# Designing a minibinder against the flagellar chaperone FliS

The starting design is a helical minibinder of 77 residues, modelled against FliS, a flagellar secretion chaperone from an unclassified Oleiphilus. Nothing here was made or assayed; all structures and binding effects are computed.

Target sequence: MKALNQYAAVNTQTSVVDVDRHKLIQLLYDGALDRINTAKARIQAKDYEAKNKLISKTIDILAGLRSFIDDSQSSELAENLTQLYTYCENRLLEANMKNDIAILEEVASHIHTVRDGWVGIRNEVLEKDLV

Starting binder: MKSRKEELFELIEEMIKNPEKEDEVLPALYRFVEGIKKGEEDSEEVIEELRERAEKLKEAGYKGIASFIFAILQVIS

Modelled complex:
């Protein structure tokens, strides 16, 4: 809940001006989740080459999301998101080395939480209510 | 009227000389991605052309927007 409220404040600042940026960021969240889920299946199939490529793509997606954070508009939410993305990138490196599906599921749960908050903020801006 | 590819690529070239053009690049990027998803553009060749332009942005010091474009490329490729 606290992360969602902080996330709403940052997105209210940015989403009023750039609806297309909001959609691009949602596309990146969905792309990361899809690749994580596919990587789990590739581990189960022992297709480690495909899994490595999918996890690498996911890391690149998170790095791109991190580039969205504008240091000139620094806030507690921007710092928390930067830390979350950095954490997830490091967890994905570990999951890749260990073929650890549980770590992939942990990262997916974090991305789901941020994605849901991101989508909810857009709806709130349009409806002017958070709840 | 310019194609979605032409509009995006021209804005990227202009952005190298004028960083404030970044605000115009992102909407153009979204329209380009929508064209790819609808099958209105040959995705493989134009995706590689976009990758090359993102590399030029990175080399010119626009690492943030270049990383964002690379992330988009991971999703649409």
């Amino acid at each position: 809940m606290k992360a969602l409220n902080q996330y709403a404040a940052v997105n209210t600042q940015t989403s009023v001006v750039d609806v297309d940026r909001h959609k691009l960021i949602q596309l990146l969240y969905d792309g990361a989740l899809d690749r994580i889920n596919t990587a789990k299946a590739r581990i189960q199939a022992k297709d480690y080459e495909a899994k490595n490529k999918l996890i690498s793509k996911t890391i690149d997606i998170l790095a791109g999301l991190r580039s969205f954070i504008d240091d000139s508009q620094s806030s507690e939410l921007a710092e928390n998101l930067t830390q979350l993305y950095t954490y997830c990138e490091n967890r994905l490196l570990e999951a890749n080395m260990k073929n650890d599906i549980a770590i992939l599921e942990e990262v997916a749960s974090h991305i789901h939480t941020v994605r849901d908050g991101w989508v909810g903020i857009r709806n709130e801006v349009l409806e002017k209510d958070l709840v | 009227m310019k194609s979605r590819k032409e509009e995006l690529f021209e804005l990227i070239e202009e952005m190298i000389k004028n960083p404030e053009k970044e605000d115009e690049v992102l909407p153009a990027l979204y329209r380009f991605v929508e064209g790819i998803k609808k099958g209105e553009e040959d995705s493989e060749e134009v995706i590689e052309e976009l990758r090359e332009r993102a590399e030029k942005l990175k080399e010119a010091g626009y690492k943030g927007i270049a990383s964002f474009i690379f992330a988009i490329l991971q999703v649409i490729s």

The binder lays two helices against a helical face of FliS. From helix 2, Leu26, Pro27, Leu29 and Tyr30 cover the target's Asp20 to Leu24, while Asp23 pairs with its Arg21. From helix 4, Phe68, Ala71, Ile72 and Val75 meet a hydrophobic patch around target Leu24 and Leu28, with Gln74 alongside.

Each variant is built on and compared with the template, the best design so far. Changed positions always belong to the binder.

## Variant 1

The changes are leucine 29 to methionine, isoleucine 72 to tryptophan and valine 75 to glycine. The old side chains together cover target Leu24, Leu27, Leu28 and Ile61.

Computed binding drops sharply, and no reliable complex emerges. Tryptophan may crowd the patch, while glycine removes packing and tends to weaken helices.

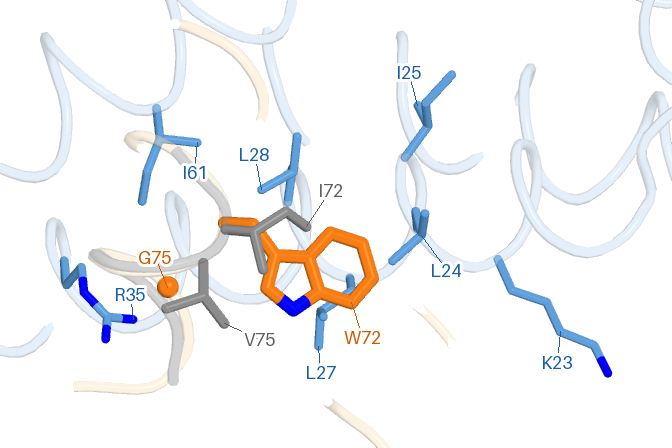
Valine 75 to glycine and isoleucine 72 to tryptophan, overlaid on the template's pose near target Leu24, Leu27 and Leu28, with old side chains gray, new ones orange and target residues blue. Throughout, dashed lines are the polar contacts of just the one model drawn; some don't hold up in repeat predictions, and the text doesn't count them.

## Variant 2

This variant changes phenylalanine 68 to leucine, alanine 71 to methionine and serine 77 to lysine. Phe68 and Ala71 both rest on target Leu28, and Ser77 grazes target Lys57.

It is a far poorer predicted binder, with no dependable placement. One possibility is that methionine overfills the space occupied by alanine.

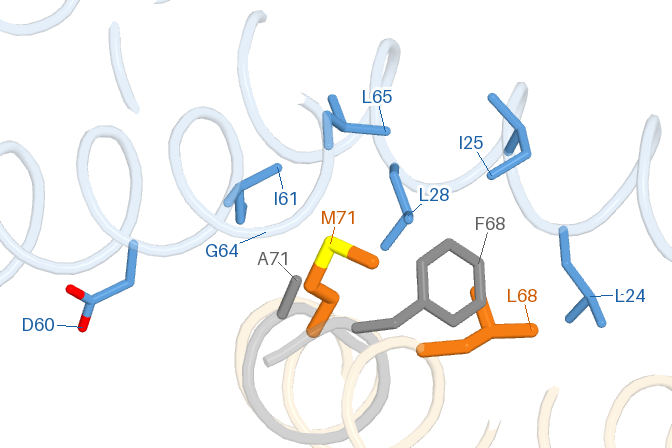
Alanine 71 to methionine and phenylalanine 68 to leucine beside target Leu24, Leu28 and Ile61.

## Variant 3

Here the changes are aspartate 23 to asparagine, phenylalanine 32 to tyrosine and phenylalanine 68 to methionine. Asp23 forms a salt bridge with target Arg21, Phe32 has no lasting target contact, and Phe68 covers target Leu24, Ile25 and Leu28.

The variant outperforms in silico and becomes the template. Met68 meets target Ile25, Leu28 and Phe68. The old salt bridge goes, but binder Arg31 forms one with target Asp20, Val33 reaches target Leu27, and the binder's Gly64 backbone hydrogen-bonds to target Asp71. Flexible methionine may let the helices settle better, though its contribution is not isolated.

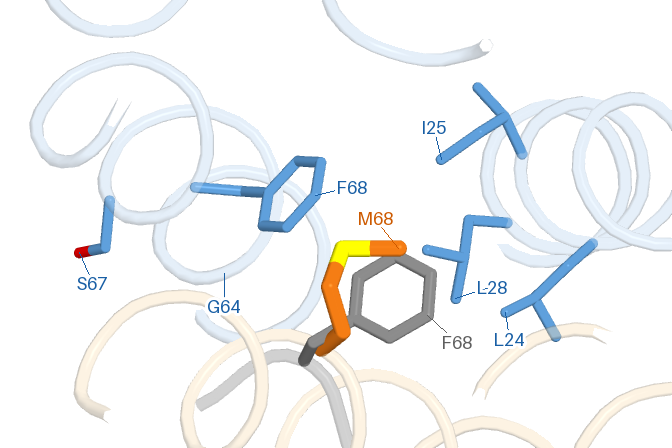
Phenylalanine 68 to methionine among target Ile25, Leu28 and Phe68.

## Variant 4

Three changes are made: asparagine 23 to tyrosine, lysine 63 to proline and valine 75 to leucine. Asn23 brushes target Asp18 and Arg21, Lys63 brushes target Asp71, and Val75 sits against target Leu27 and Ile61.

Predicted affinity is about the same, so the template stays. Tyr23 lies against target Arg21, and Leu75 trades target Ile61 for Leu28 and Gly31, perhaps an even exchange.

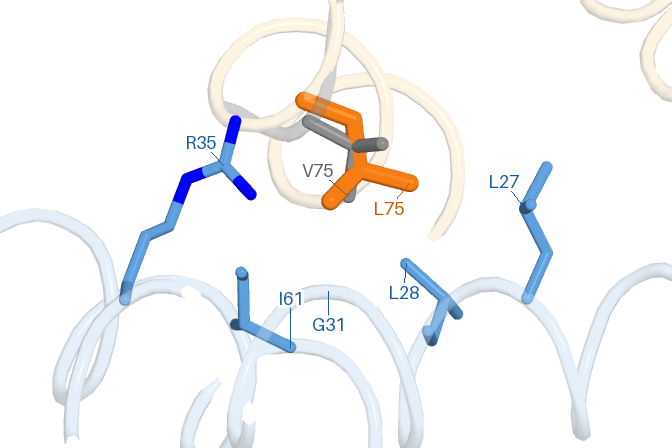
Valine 75 to leucine near target Leu27, Leu28 and Gly31.

## Variant 5

Next come glutamate 22 to leucine, leucine 26 to valine and glutamine 74 to proline. Glu22 hardly reaches FliS, Leu26 contacts target Arg21, Leu24 and Phe68, and Gln74 lies along target Lys57, Asp60 and Ile61.

Computed binding goes down steeply. Pro74 keeps the same partners, but Val26 shifts to target Val17 and Asp20, and the binder loses its Arg31 salt bridge. Helix 2 seems displaced, and proline may also strain helix 4.

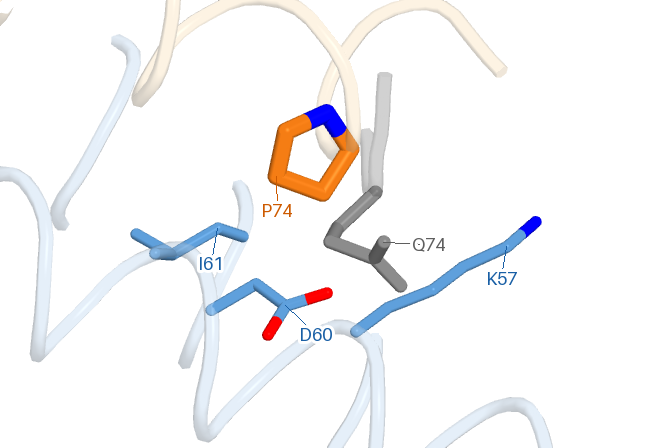
Glutamine 74 to proline beside target Lys57, Asp60 and Ile61.

## Variant 6

This pair is asparagine 23 to arginine and valine 75 to tyrosine. Asn23 is peripheral, whereas Val75 touches target Leu27 and Ile61 and hydrogen-bonds through its backbone to target Arg35.

In silico, the variant roughly ties and is not kept. Arg23 only skims FliS, while Tyr75 meets target Leu27 and Gly31 and retains the backbone bond. Position 75 appears to have room for larger side chains.

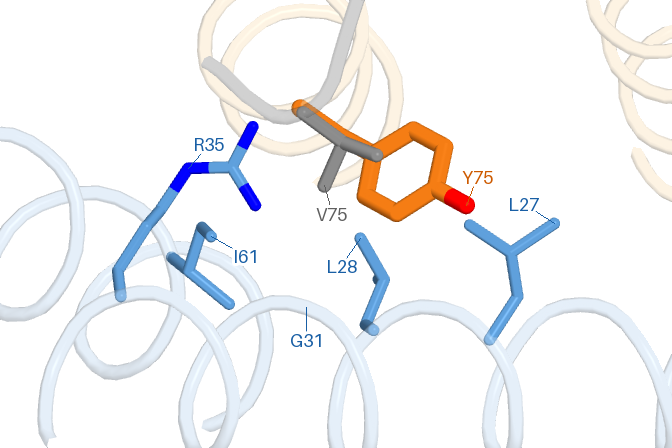
Valine 75 to tyrosine near target Leu27, Gly31 and Arg35.

## Variant 7

The changes are valine 33 to isoleucine and isoleucine 72 to phenylalanine. Val33 rests on target Leu27, and Ile72 on target Leu24 and Leu28.

Predicted affinity is lower. Phe72 extends to target Leu27, but binder Ile33 and Val75 no longer pack there, and Tyr30 and Arg31 lose their contacts with target Asp20. The extra bulk probably pushes neighbours out of place.

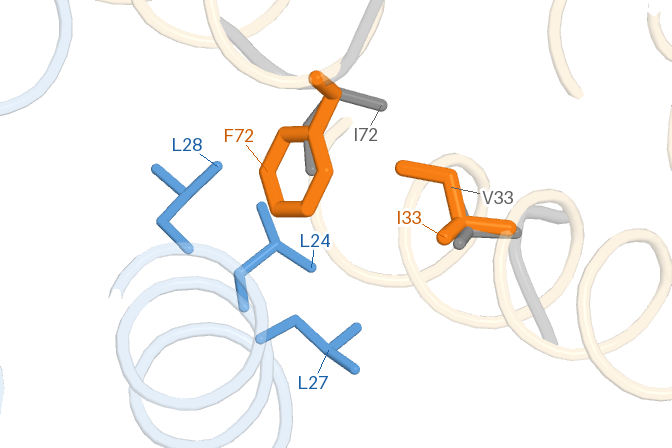
Isoleucine 72 to phenylalanine and valine 33 to isoleucine around target Leu24, Leu27 and Leu28.

## Variant 8

This variant combines proline 27 to asparagine, lysine 37 to arginine and alanine 71 to lysine. Pro27 and Lys37 touch FliS only lightly, and Ala71 faces target Leu28.

It underperforms badly in silico and finds no convincing pose. A long, charged side chain at the hydrophobic contact of position 71 is a plausible cause.

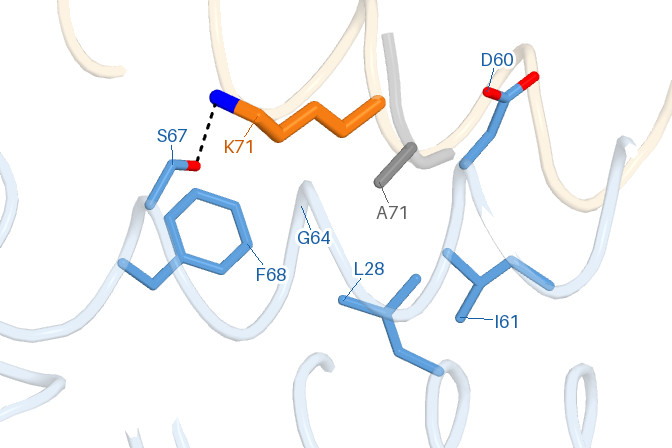
Alanine 71 to lysine near target Leu28, Ile61 and Gly64.

## Variant 9

Two changes are paired: leucine 26 to isoleucine and methionine 68 to arginine. Both old residues touch target Phe68, and Met68 also covers target Ile25 and Leu28.

The result is a poorer predicted binder. Ile26 keeps leucine's partners, while Arg68 leaves the two aliphatic residues to hydrogen-bond with target Ser67 and pair with target Asp71. Those polar bonds apparently do not repay the lost hydrophobic packing.

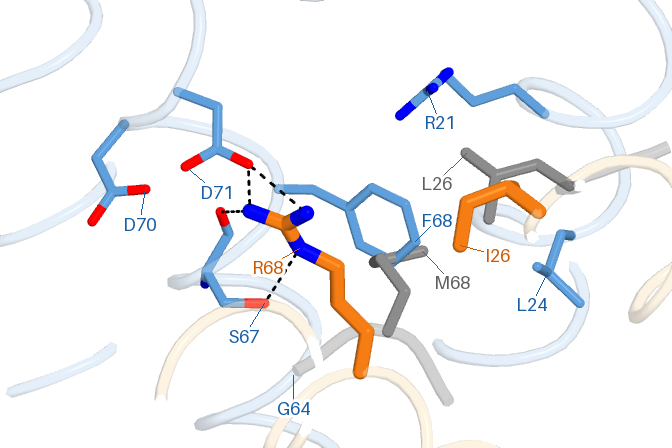
Methionine 68 to arginine and leucine 26 to isoleucine near target Leu24, Ser67, Phe68 and Asp71.

## Variant 10

The sole change is glutamine 74 to alanine. Gln74 spans target Lys57, Asp60 and Ile61, with a backbone hydrogen bond to target Arg35.

Computed binding goes down. Ala74 keeps that bond but falls short of target Asp60, and binder Leu29 slips off target Leu24. Glutamine's reach likely helps seat the binder.

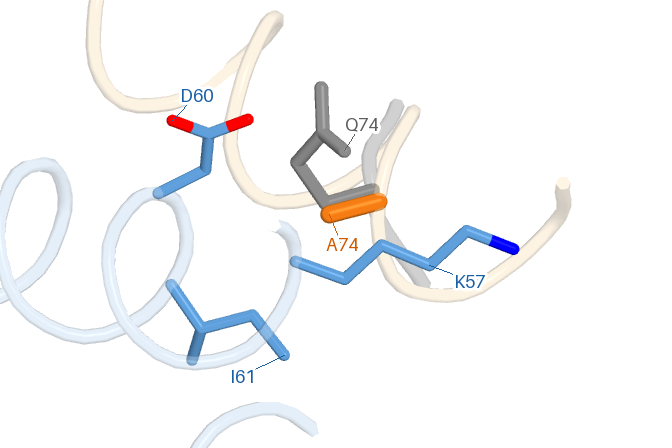
Glutamine 74 to alanine beside target Lys57, Asp60 and Ile61.

## Variant 11

This variant changes only valine 33 to alanine, at a position in contact with target Leu27.

Predicted affinity is higher, and the variant becomes the template. Ala33 scarcely touches target Leu27, which binder Lys37 now packs against. Reduced crowding or alanine's stronger helix preference could explain the gain.

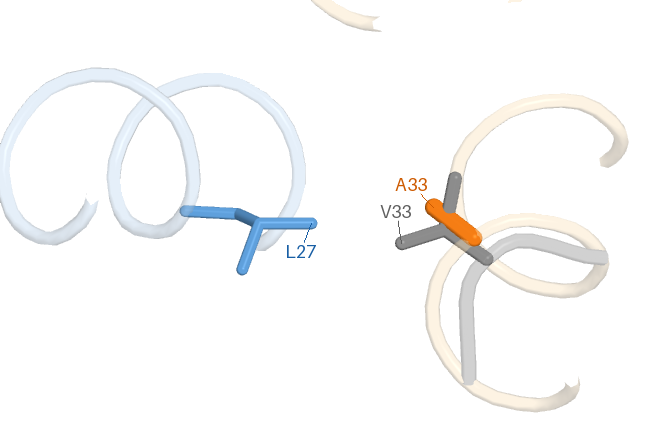
Valine 33 to alanine next to target Leu27.

## Variant 12

The changes are tyrosine 30 to phenylalanine and alanine 71 to isoleucine. Tyr30 stretches across target Asp20, Lys23, Leu24 and Leu27, while Ala71 meets target Leu28.

Computed binding falls heavily, leaving the pose uncertain. The missing hydroxyl may matter, but this is also the third larger residue at position 71 to accompany a collapse, suggesting a tight space.

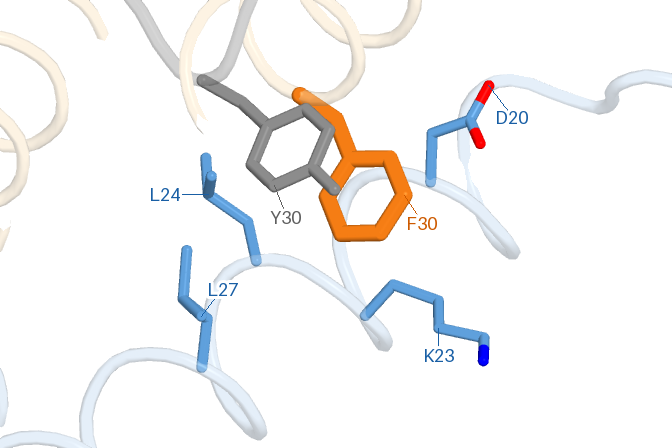
Tyrosine 30 to phenylalanine among target Asp20, Lys23, Leu24 and Leu27.

## Variant 13

Helix 2 receives leucine 29 to proline, tyrosine 30 to valine and lysine 37 to isoleucine. Leu29 and Tyr30 share target Leu24, and Tyr30 and Lys37 share target Leu27.

This is a much poorer predicted binder, without a trustworthy pose. Proline probably disrupts the helix, and valine cannot cover the same surface as tyrosine.

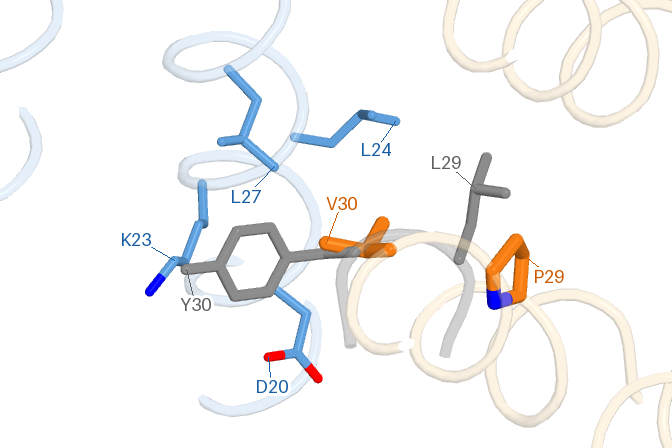
Tyrosine 30 to valine and leucine 29 to proline near target Lys23, Leu24 and Leu27.

## Variant 14

This pair is proline 27 to alanine and alanine 54 to lysine. Pro27 just grazes target Asp20, and Ala54, in helix 3, has no persistent target contact.

Computed binding goes up, making this the template. Ala27 packs against target Asp20, Asn23 against target Arg21, and binder Ser67 against target Ser67 and Phe68, although Lys37 leaves target Leu27. Lys54 stays off the interface, so a more regular helix 2 is a likely but unproven explanation.

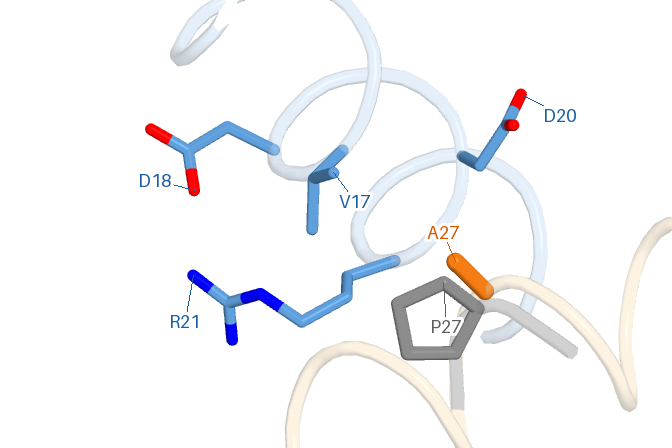
Proline 27 to alanine near target Asp20 and Arg21.

## Variant 15

The changes are asparagine 23 to threonine and glutamine 74 to glutamate. Asn23 contacts target Arg21, and Gln74 lies by target Lys57, Asp60 and Ile61.

The variant underperforms in silico. Thr23 moves to target Val17, and Glu74 forms a salt bridge with target Lys57 but sits close to its Asp60. Repulsion between the two acids may outweigh the new pairing.

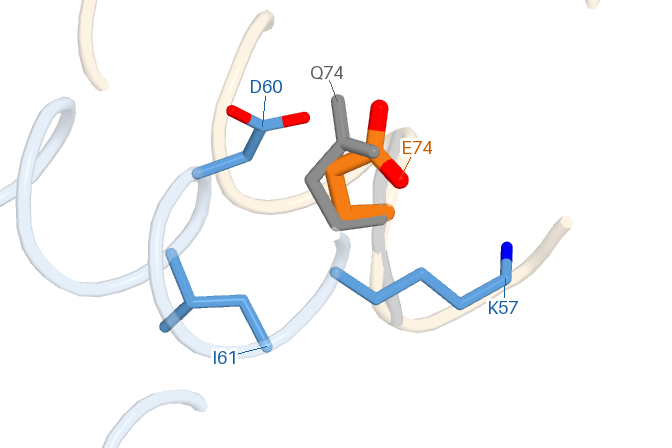
Glutamine 74 to glutamate beside target Lys57, Asp60 and Ile61.

## Variant 16

This variant combines leucine 29 to lysine, tyrosine 30 to leucine and alanine 33 to methionine. Leu29 and Tyr30 cover target Leu24, and Ala33 lightly touches target Leu27.

Predicted affinity is far lower, and the binder cannot be placed reliably. Charge against a leucine, loss of the aromatic ring and renewed bulk at position 33 could all contribute.

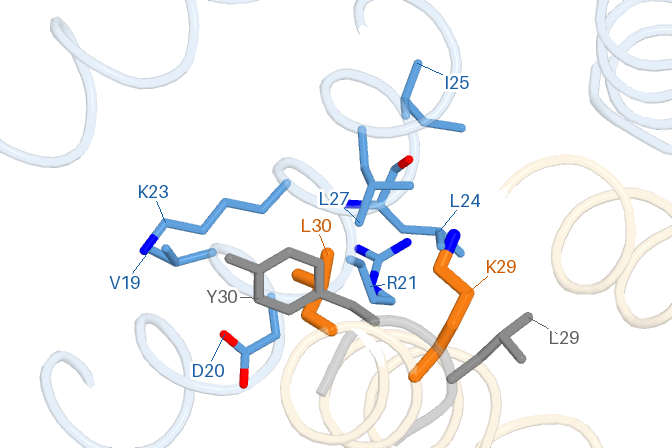
Tyrosine 30 to leucine and leucine 29 to lysine, overlaid on the template's pose near target Lys23, Leu24 and Leu27.

## The best design

Variant 14 is the best overall, a far better predicted binder than the start, with a confidently modelled interface. It carries Asn23, Ala27, Tyr32, Ala33, Lys54 and Met68.

Final binder: MKSRKEELFELIEEMIKNPEKENEVLAALYRYAEGIKKGEEDSEEVIEELRERKEKLKEAGYKGIASMIFAILQVIS

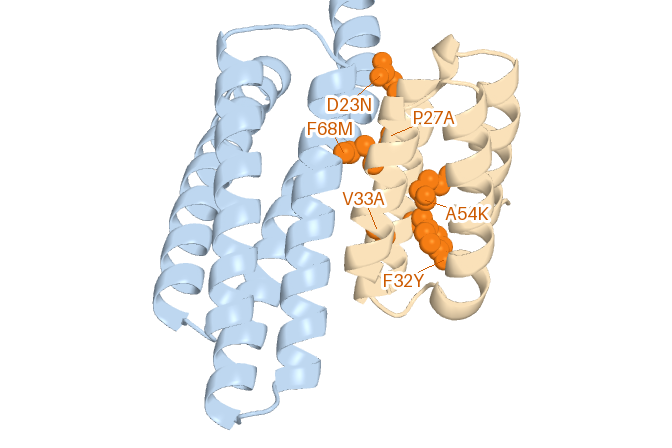
The final complex, with the target pale blue, the binder pale orange and side chains that differ from the start as orange spheres.

## What FliS wants from a binder

The predictions favor close hydrophobic packing over the target's Leu24, Ile25, Leu27 and Leu28, supplied by binder Leu26, Leu29, Tyr30, Met68, Ala71, Ile72 and Val75. Every variant altering position 29, 30 or 71 fares much worse in silico, though always alongside other changes. Position 75 appears to accept larger side chains.

Around this core, the predictions favor alanine at 33 and probably at 27, neutral glutamine at 74, and Arg31 paired with target Asp20. They argue against added bulk at 33, 71 and 72, proline within the contact stretches of either helix, and charge at 68 or 74, even where it creates a salt bridge.